Engineer: What part of the target, sporulation protein YabP from Anaerotignum, does this 65-residue minibinder cover?

The target sequence is: MLGEEKRNLRQHTIRMTDRERIEIGGVTDVLRFDEEGVAVDTTCGLLIIKGEGLHVGRLNLEEGEVAVEGRMDALTYAENMGGGKQSFFAKLFR

The starting binder is: SPYPSYDEIMLATLAHKFRRFKAFIRGEGKDLSDEEIFSMFVDALRAAGNYELVRKADTAWERLQ

Computed backbone of the complex, before any changes:
């Protein structure tokens, strides 16, 4: 792969069941997680999940899939924080 | 299966980042060993301030080979 993961073809999806499980597709990275919050980088931006008792139930970064379980309180896409472009490296190492 | 541990998630993340970095380096036609590329990768993590992953990298090389 010449610097582009699958040429940015992955669709980003979310499927939430009972506010107790969220299945996320189009995941490019998991930046952090604990029982109160999970930060997931996606092909459509940074997704922040807030809740209680959060756990990563399944992780397959090769296929861009993550499942989070627990009690879901909020899902927020982080907005563009600046006007600059992020390089491949800035996104890779963050 | 049981939930992955924090440590397993961190290792999976590290492996995923390294694989993407290695693919980028190889795509530029550079003839570097995996070990040389890994050293560059760790330096980049350190420069970016991702010290948690830097610390994991010290124990992860054998698992990533």
């Amino acid at each position: 792969m010449l610097g582009e993961e699958k040429r940015n073809l992955r669709q980003h999806t979310i499927r939430m069941t009972d506010r107790e499980r969220i299945e996320i597709g189009g995941v490019t990275d998991v930046l952090r997680f604990d029982e109160e919050g999970v930060a997931v980088d996606t092909t459509c931006g940074l997704l922040i999940i807030k809740g209680e008792g959060l756990h990563v139930g399944r992780l397959n970064l090769e296929e861009g899939e993550v499942a989070v379980e627990g009690r879901m309180d909020a899902l927020t896409y982080a907005e563009n924080m600046g006007g600059g472009k992020q390089s491949f490296f800035a996104k890779l190492f963050r | 299966s049981p939930y992955p541990s924090y440590d397993e998630i961190m290792l999976a993340t590290l492996a995923h980042k390294f694989r993407r970095f290695k693919a980028f380096i190889r795509g530029e036609g550079k003839d570097l060993s995996d070990e040389e590329i890994f050293s560059m990768f760790v330096d980049a993590l350190r420069a970016a301030g991702n010290y948690e992953l830097v610390r994991k990298a010290d124990t992860a090389w054998e698992r990533l080979q």

Analyst: It covers a set of strands bearing the target's hydrophobic Phe33, Val56 and Leu59 and polar Thr28 and Asp29, some acidic loop residues, and a helical stretch with Phe88, Phe89, Leu92 and Phe93. The binder's first helix makes most of the contacts. All structures and outcomes here are computed predictions, and real binding may differ.

Engineer: Call the best design so far the template, and compare each variant with it. If we introduce I9R, should we expect an improvement?

Analyst: No, expect a decline. The binder's Ile9, on the first helix, rests against the target's Phe33, Val56 and Leu59. The variant has no reliable pose, but a charge plausibly suits that greasy patch poorly.

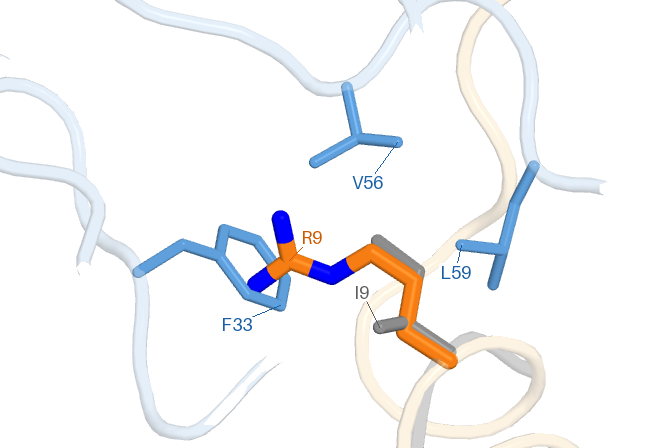
I9R laid onto the template's pose, with the old side chain gray, the new one orange, and target Phe33, Val56 and Leu59 blue. Here and below, any dashes link polar atoms that lie close in one sampled model; the discussion ignores those that don't recur across predictions.

Engineer: Would R20H change the predicted binding?

Analyst: Yes, it is predicted to weaken. Arg20, further along the binder's first helix, forms a salt bridge with target Glu5, hydrogen-bonds to the Thr28 backbone and touches Leu92. The variant's placement is uncertain, though a shorter, mostly neutral histidine probably cannot do all that.

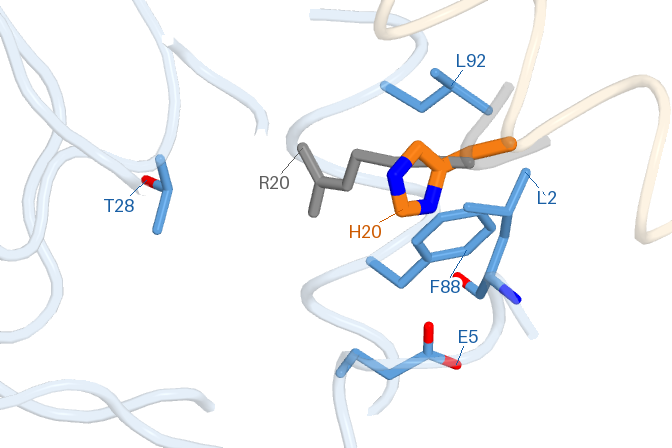
R20H with target Glu5, Thr28, Phe88 and Leu92.

Engineer: Is I9F likely to make the binder stickier?

Analyst: No, it is modelled as less sticky, and no dependable pose emerges. Phenylalanine is still hydrophobic, so I infer that size and shape also matter against target Phe33, Val56 and Leu59.

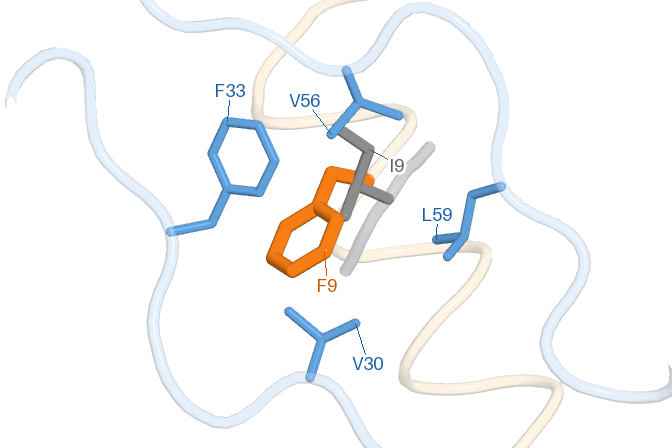
I9F among target Val30, Phe33, Val56 and Leu59.

Engineer: Do T13V and K17Y together cost us anything?

Analyst: Yes, predicted binding is lost. On the binder's first helix, Thr13 only grazes the target, while Lys17 pairs with target Asp29 and hydrogen-bonds to the backbone of Leu92 and Arg94. Losing that charge is a plausible cause, but the pose is unclear and the mutations cannot be separated.

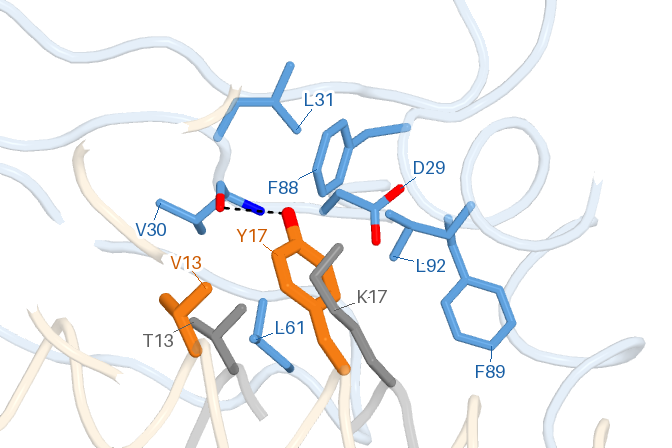
T13V and K17Y near target Asp29, Val30, Leu61 and Leu92.

Engineer: True or false: with H16N, the binder is expected to bind less well than the template.

Analyst: False; it is predicted to bind far better, and this becomes the template. Like histidine, the binder's Asn16 hydrogen-bonds from the first helix to the target's Thr28 backbone and touches Leu61. The smaller amide may fit more comfortably, but the contacts do not explain so large a gain.

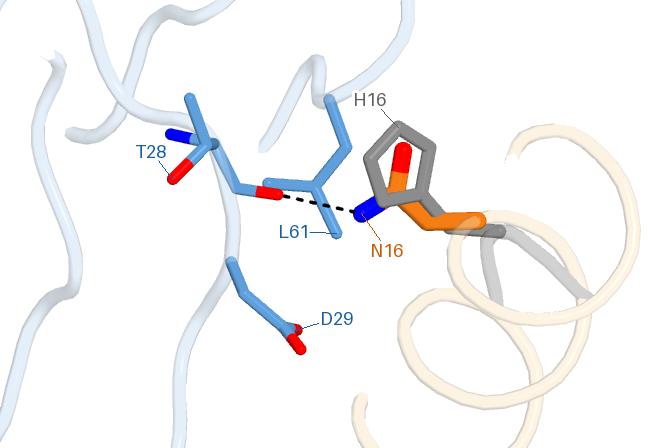
H16N beside target Thr28, Asp29 and Leu61.

Engineer: Should we expect K17D to improve the binder?

Analyst: No, expect a steep decline. The binder's Lys17 offers a positive charge to target Asp29 and hydrogen bonds to the Leu92 and Arg94 backbone. The variant cannot be placed reliably, but aspartate would presumably repel that acid and cannot donate those bonds.

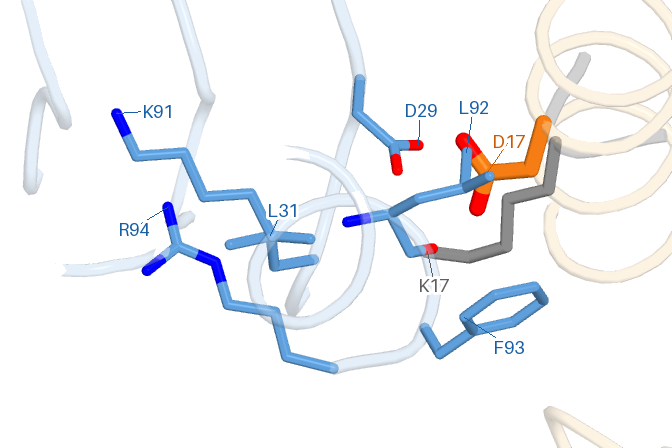
K17D laid onto the template's pose, with target Asp29, Leu92 and Arg94.

Engineer: Would P4M with I9T bind any differently?

Analyst: Yes, more weakly, by prediction. In the binder's opening loop, Pro4 touches target Val56, whereas Met4 makes a backbone hydrogen bond to it and reaches Arg58 and Leu59. The binder's Thr9, however, lacks isoleucine's contact with target Leu59. That smaller, more polar side chain may outweigh the additions, though neither mutation is isolated.

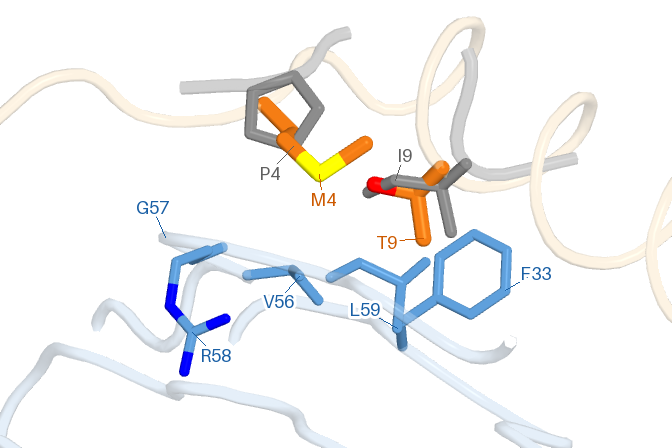
P4M and I9T with target Phe33, Val56, Arg58 and Leu59.

Engineer: Is T13I likely to make it stickier?

Analyst: Yes, it is predicted to be stickier, and the mutation carries forward. The binder's Thr13 touches target Val30; isoleucine keeps that and adds Phe33, apparently extending the hydrophobic contact. The binder's Arg20 also gains a salt bridge with target Asp29.

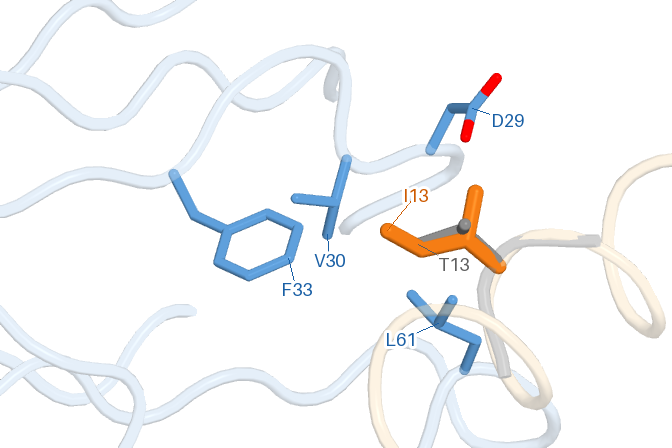
T13I with target Asp29, Val30, Phe33 and Leu61.

Engineer: Does I9K cost us any binding?

Analyst: Yes, computed binding drops. Lysine still lies against target Phe33, Val56 and Leu59, and even hydrogen-bonds to the Val56 backbone, while the binder's Arg20 shifts from target Leu92 to Phe88. The new bond probably fails to repay the cost of bringing a charge into a nonpolar patch.

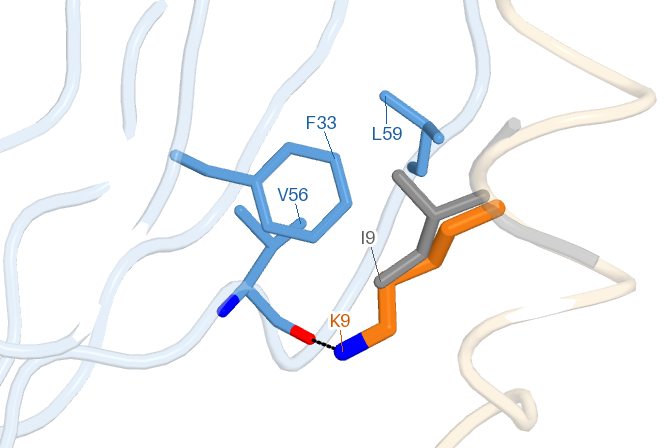
I9K against target Phe33, Val56 and Leu59.

Engineer: True or false: A12R leaves predicted binding below the template's.

Analyst: True, it is expected to bind less well. Ala12, on the binder's first helix, touches target Leu59. Arginine does too and adds a hydrogen bond to its backbone, but the binder's Ile9 loses contact with that leucine, which suggests crowding.

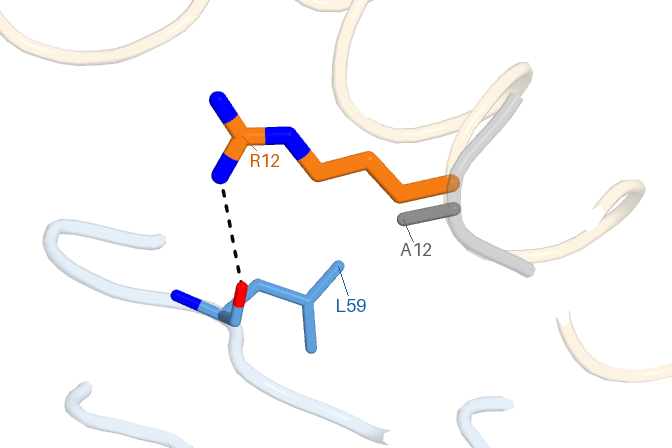
A12R next to target Leu59.

Engineer: If we introduce I9R and G27S together, should we expect an improvement?

Analyst: No, expect a large decline. The binder's Arg9 keeps isoleucine's partners and bonds to the target's Val56 backbone, much as lysine does. Late in the first helix, Ser27 brushes target Met1, where glycine has no steady contact. Charge at binder position 9 is again suspect, though the serine's share is unknown.

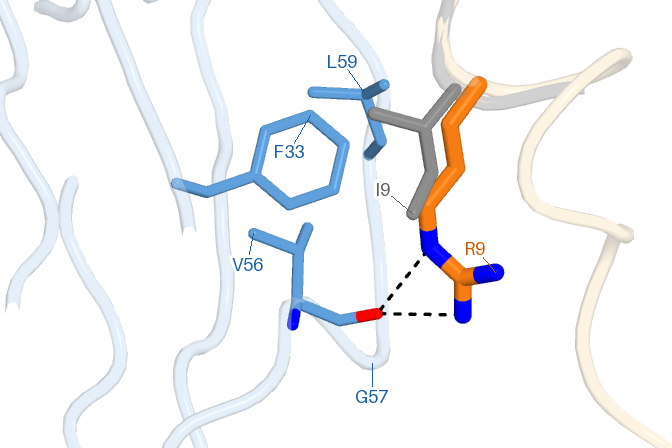
I9R with target Phe33, Val56, Gly57 and Leu59.

Engineer: Would A12I plus R20N make any difference?

Analyst: Yes, modelled binding is much weaker. The binder's Ile12 reaches target Leu61 as well as Leu59, but its Ile9 loses Leu59. Asn20 touches target Phe88 and gives up arginine's links to Thr28, Asp29 and Leu92. Crowding, lost polar bonds or both could be responsible.

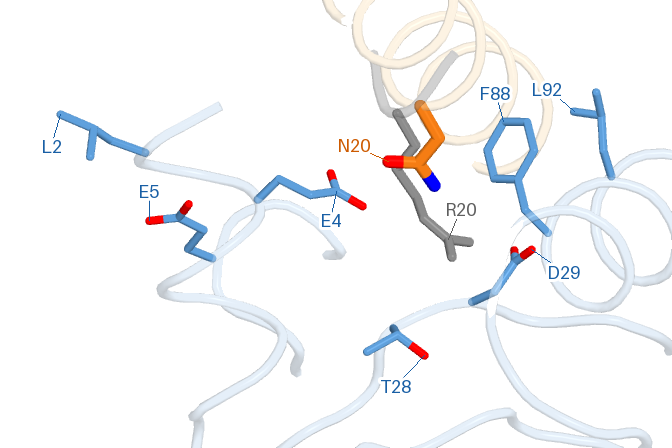
R20N with target Thr28, Asp29, Phe88 and Leu92.

Engineer: Is N50S likely to make the binder stickier?

Analyst: No, predicted binding is about the same, so the template stays. The binder's loop residue Asn50 hydrogen-bonds to the backbone of target Phe93 and Arg94, while serine merely skims Phe93. Those bonds seem to contribute little, perhaps because water replaces them easily.

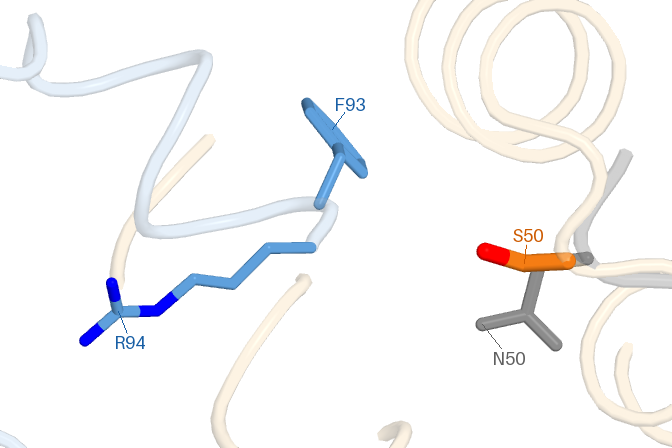
N50S beside target Phe93 and Arg94.

Engineer: Does I13H cost us anything?

Analyst: Yes, a great deal of predicted binding. The binder's Ile13 nestles against target Val30 and Phe33. Histidine yields no trustworthy pose, so I can only infer that a polar ring fits that spot badly.

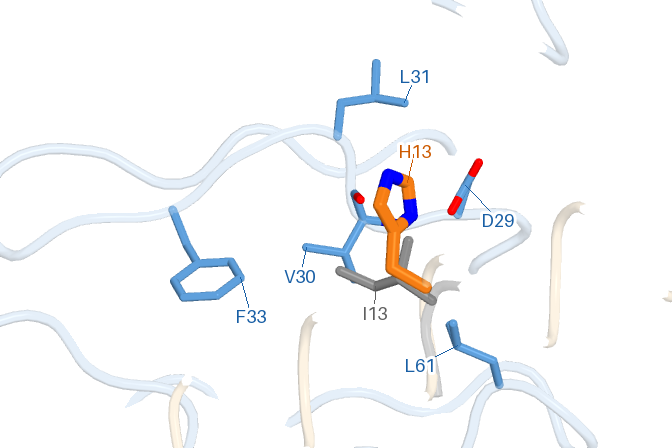
I13H near target Asp29, Val30, Phe33 and Leu61.

Engineer: True or false: with R20M and F21L, expected binding falls short of the template's.

Analyst: True, it is predicted to bind less well. The binder's Met20 touches target Phe88 and Leu92 but lacks arginine's bonds to Asp29 and Thr28. Next door, the binder's Phe21 spans target Phe89, Leu92 and Phe93, whereas leucine keeps only Leu92. Either loss could matter.

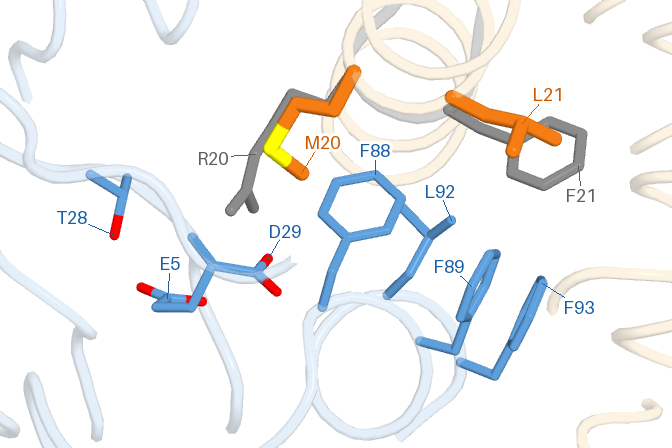
R20M and F21L with target Thr28, Asp29, Phe89, Leu92 and Phe93.

Engineer: Should we expect F41V with A44G to improve things?

Analyst: Yes, improvement is expected, and both join the template. The binder's Phe41 and Ala44 sit on its second helix against target Phe93. Valine keeps that contact and glycine nearly loses it, while the binder's Phe21 and Asn50 also let go of that residue. Meanwhile its Arg20 gains contact with target Glu5. Less bulk may let the interface settle differently, but neither mutation can be credited alone.

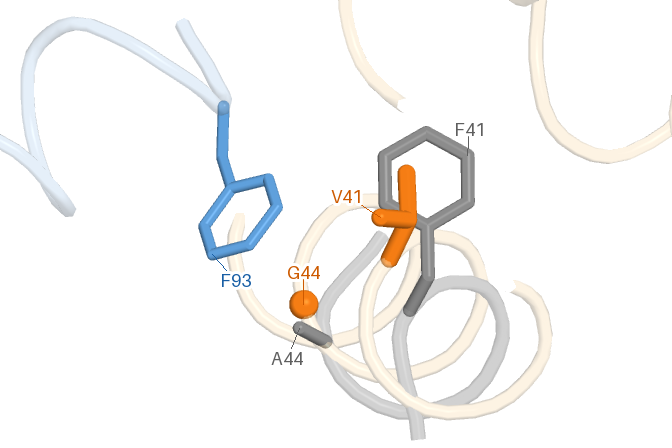
F41V and A44G around target Phe93.

Engineer: Would Y3F with I13L bind any differently?

Analyst: Yes, more weakly in the prediction. In the binder's opening loop, Phe3 keeps tyrosine's contacts with target His55 and Gly57, but has no hydroxyl to bond with Glu69. The binder's Leu13 holds target Val30 and loses Phe33. Both changes may contribute.

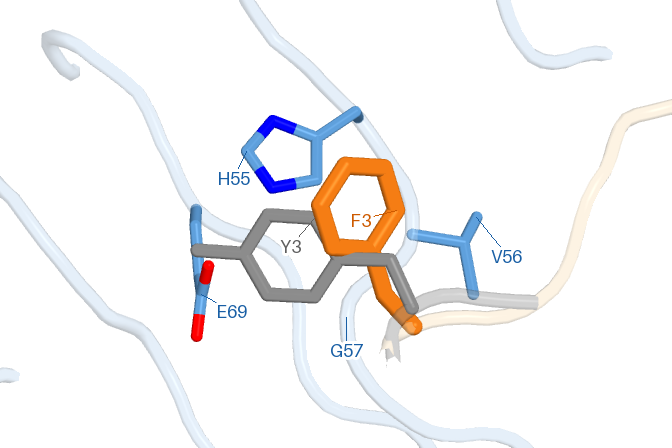
Y3F with target His55, Val56, Gly57 and Glu69.

Engineer: Is R20D likely to make it stickier?

Analyst: No, it is modelled as far less sticky. The binder's Arg20 bridges target Glu5 and Asp29, bonds to the Thr28 backbone and touches Leu92. Aspartate trades all of that for a salt bridge with target Arg7, apparently poor compensation beside those acids.

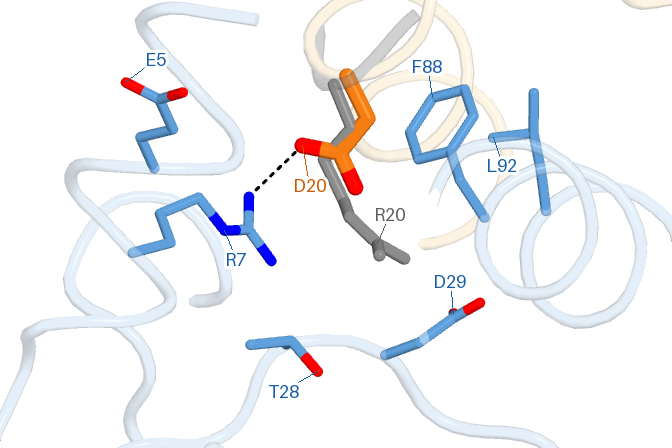
R20D with target Glu5, Arg7, Thr28, Asp29 and Leu92.

Engineer: Does I13S carry a cost?

Analyst: Yes, a loss of binding is predicted. Serine hydrogen-bonds to target Asp29 and the Val30 backbone, but gives up isoleucine's nonpolar contact with Val30 and Phe33. The binder's Met10 also loses target Phe33, and its Arg20 loses the bridge to Asp29. Hydrophobic fit seems worth more here than added hydrogen bonds.

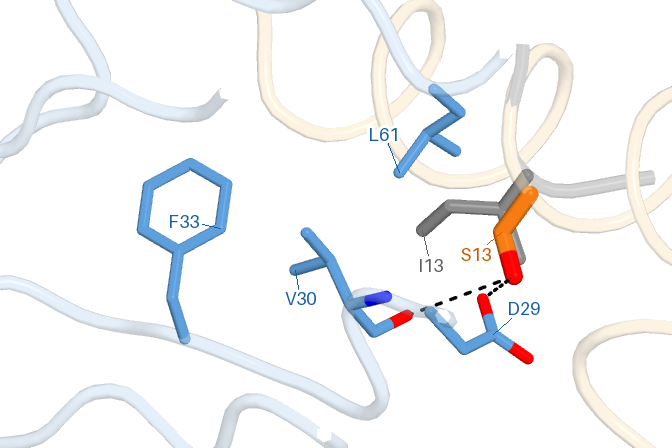
I13S with target Asp29, Val30, Phe33 and Leu61.

Engineer: Which design comes out best overall?

Analyst: The one carrying T13I, H16N, F41V and A44G. It is predicted to bind far better than the start, and its interface is modelled with confidence.

Its sequence is: SPYPSYDEIMLAILANKFRRFKAFIRGEGKDLSDEEIFSMVVDGLRAAGNYELVRKADTAWERLQ

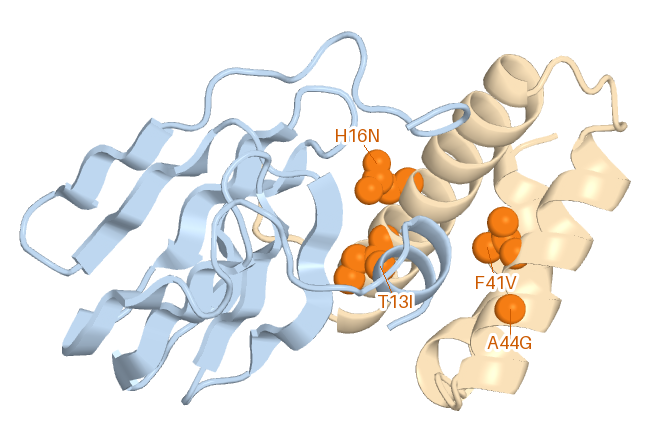
The final complex, with the target pale blue, the binder pale orange, and side chains that differ from the start as orange spheres.

Engineer: So what does this target want from a binder?

Analyst: The predictions favor a first helix that combines fitted hydrophobic side chains with positive charge. Isoleucines at binder positions 9 and 13 cover the target's Val30, Phe33, Val56 and Leu59, with a small alanine at position 12 beside them. Asparagine is strongly preferred over histidine at binder position 16, facing the target's Thr28 backbone. The binder's Lys17 and Arg20 meet target Asp29, and the arginine also reaches Glu5.

Evidence from paired mutations is less direct, but it favors keeping the binder's Tyr3 and Phe21, and placing the smaller Val41 and Gly44 together near target Phe93. Binder position 50 tolerates serine.

The predictions argue against positive charge or an aromatic ring at binder position 9, arginine at 12, polar side chains at 13, and replacing Arg20. Acids at binder positions 17 and 20 fare especially badly. On the target's hydrophobic strands, an extra hydrogen bond is not expected to make up for a poorer nonpolar fit.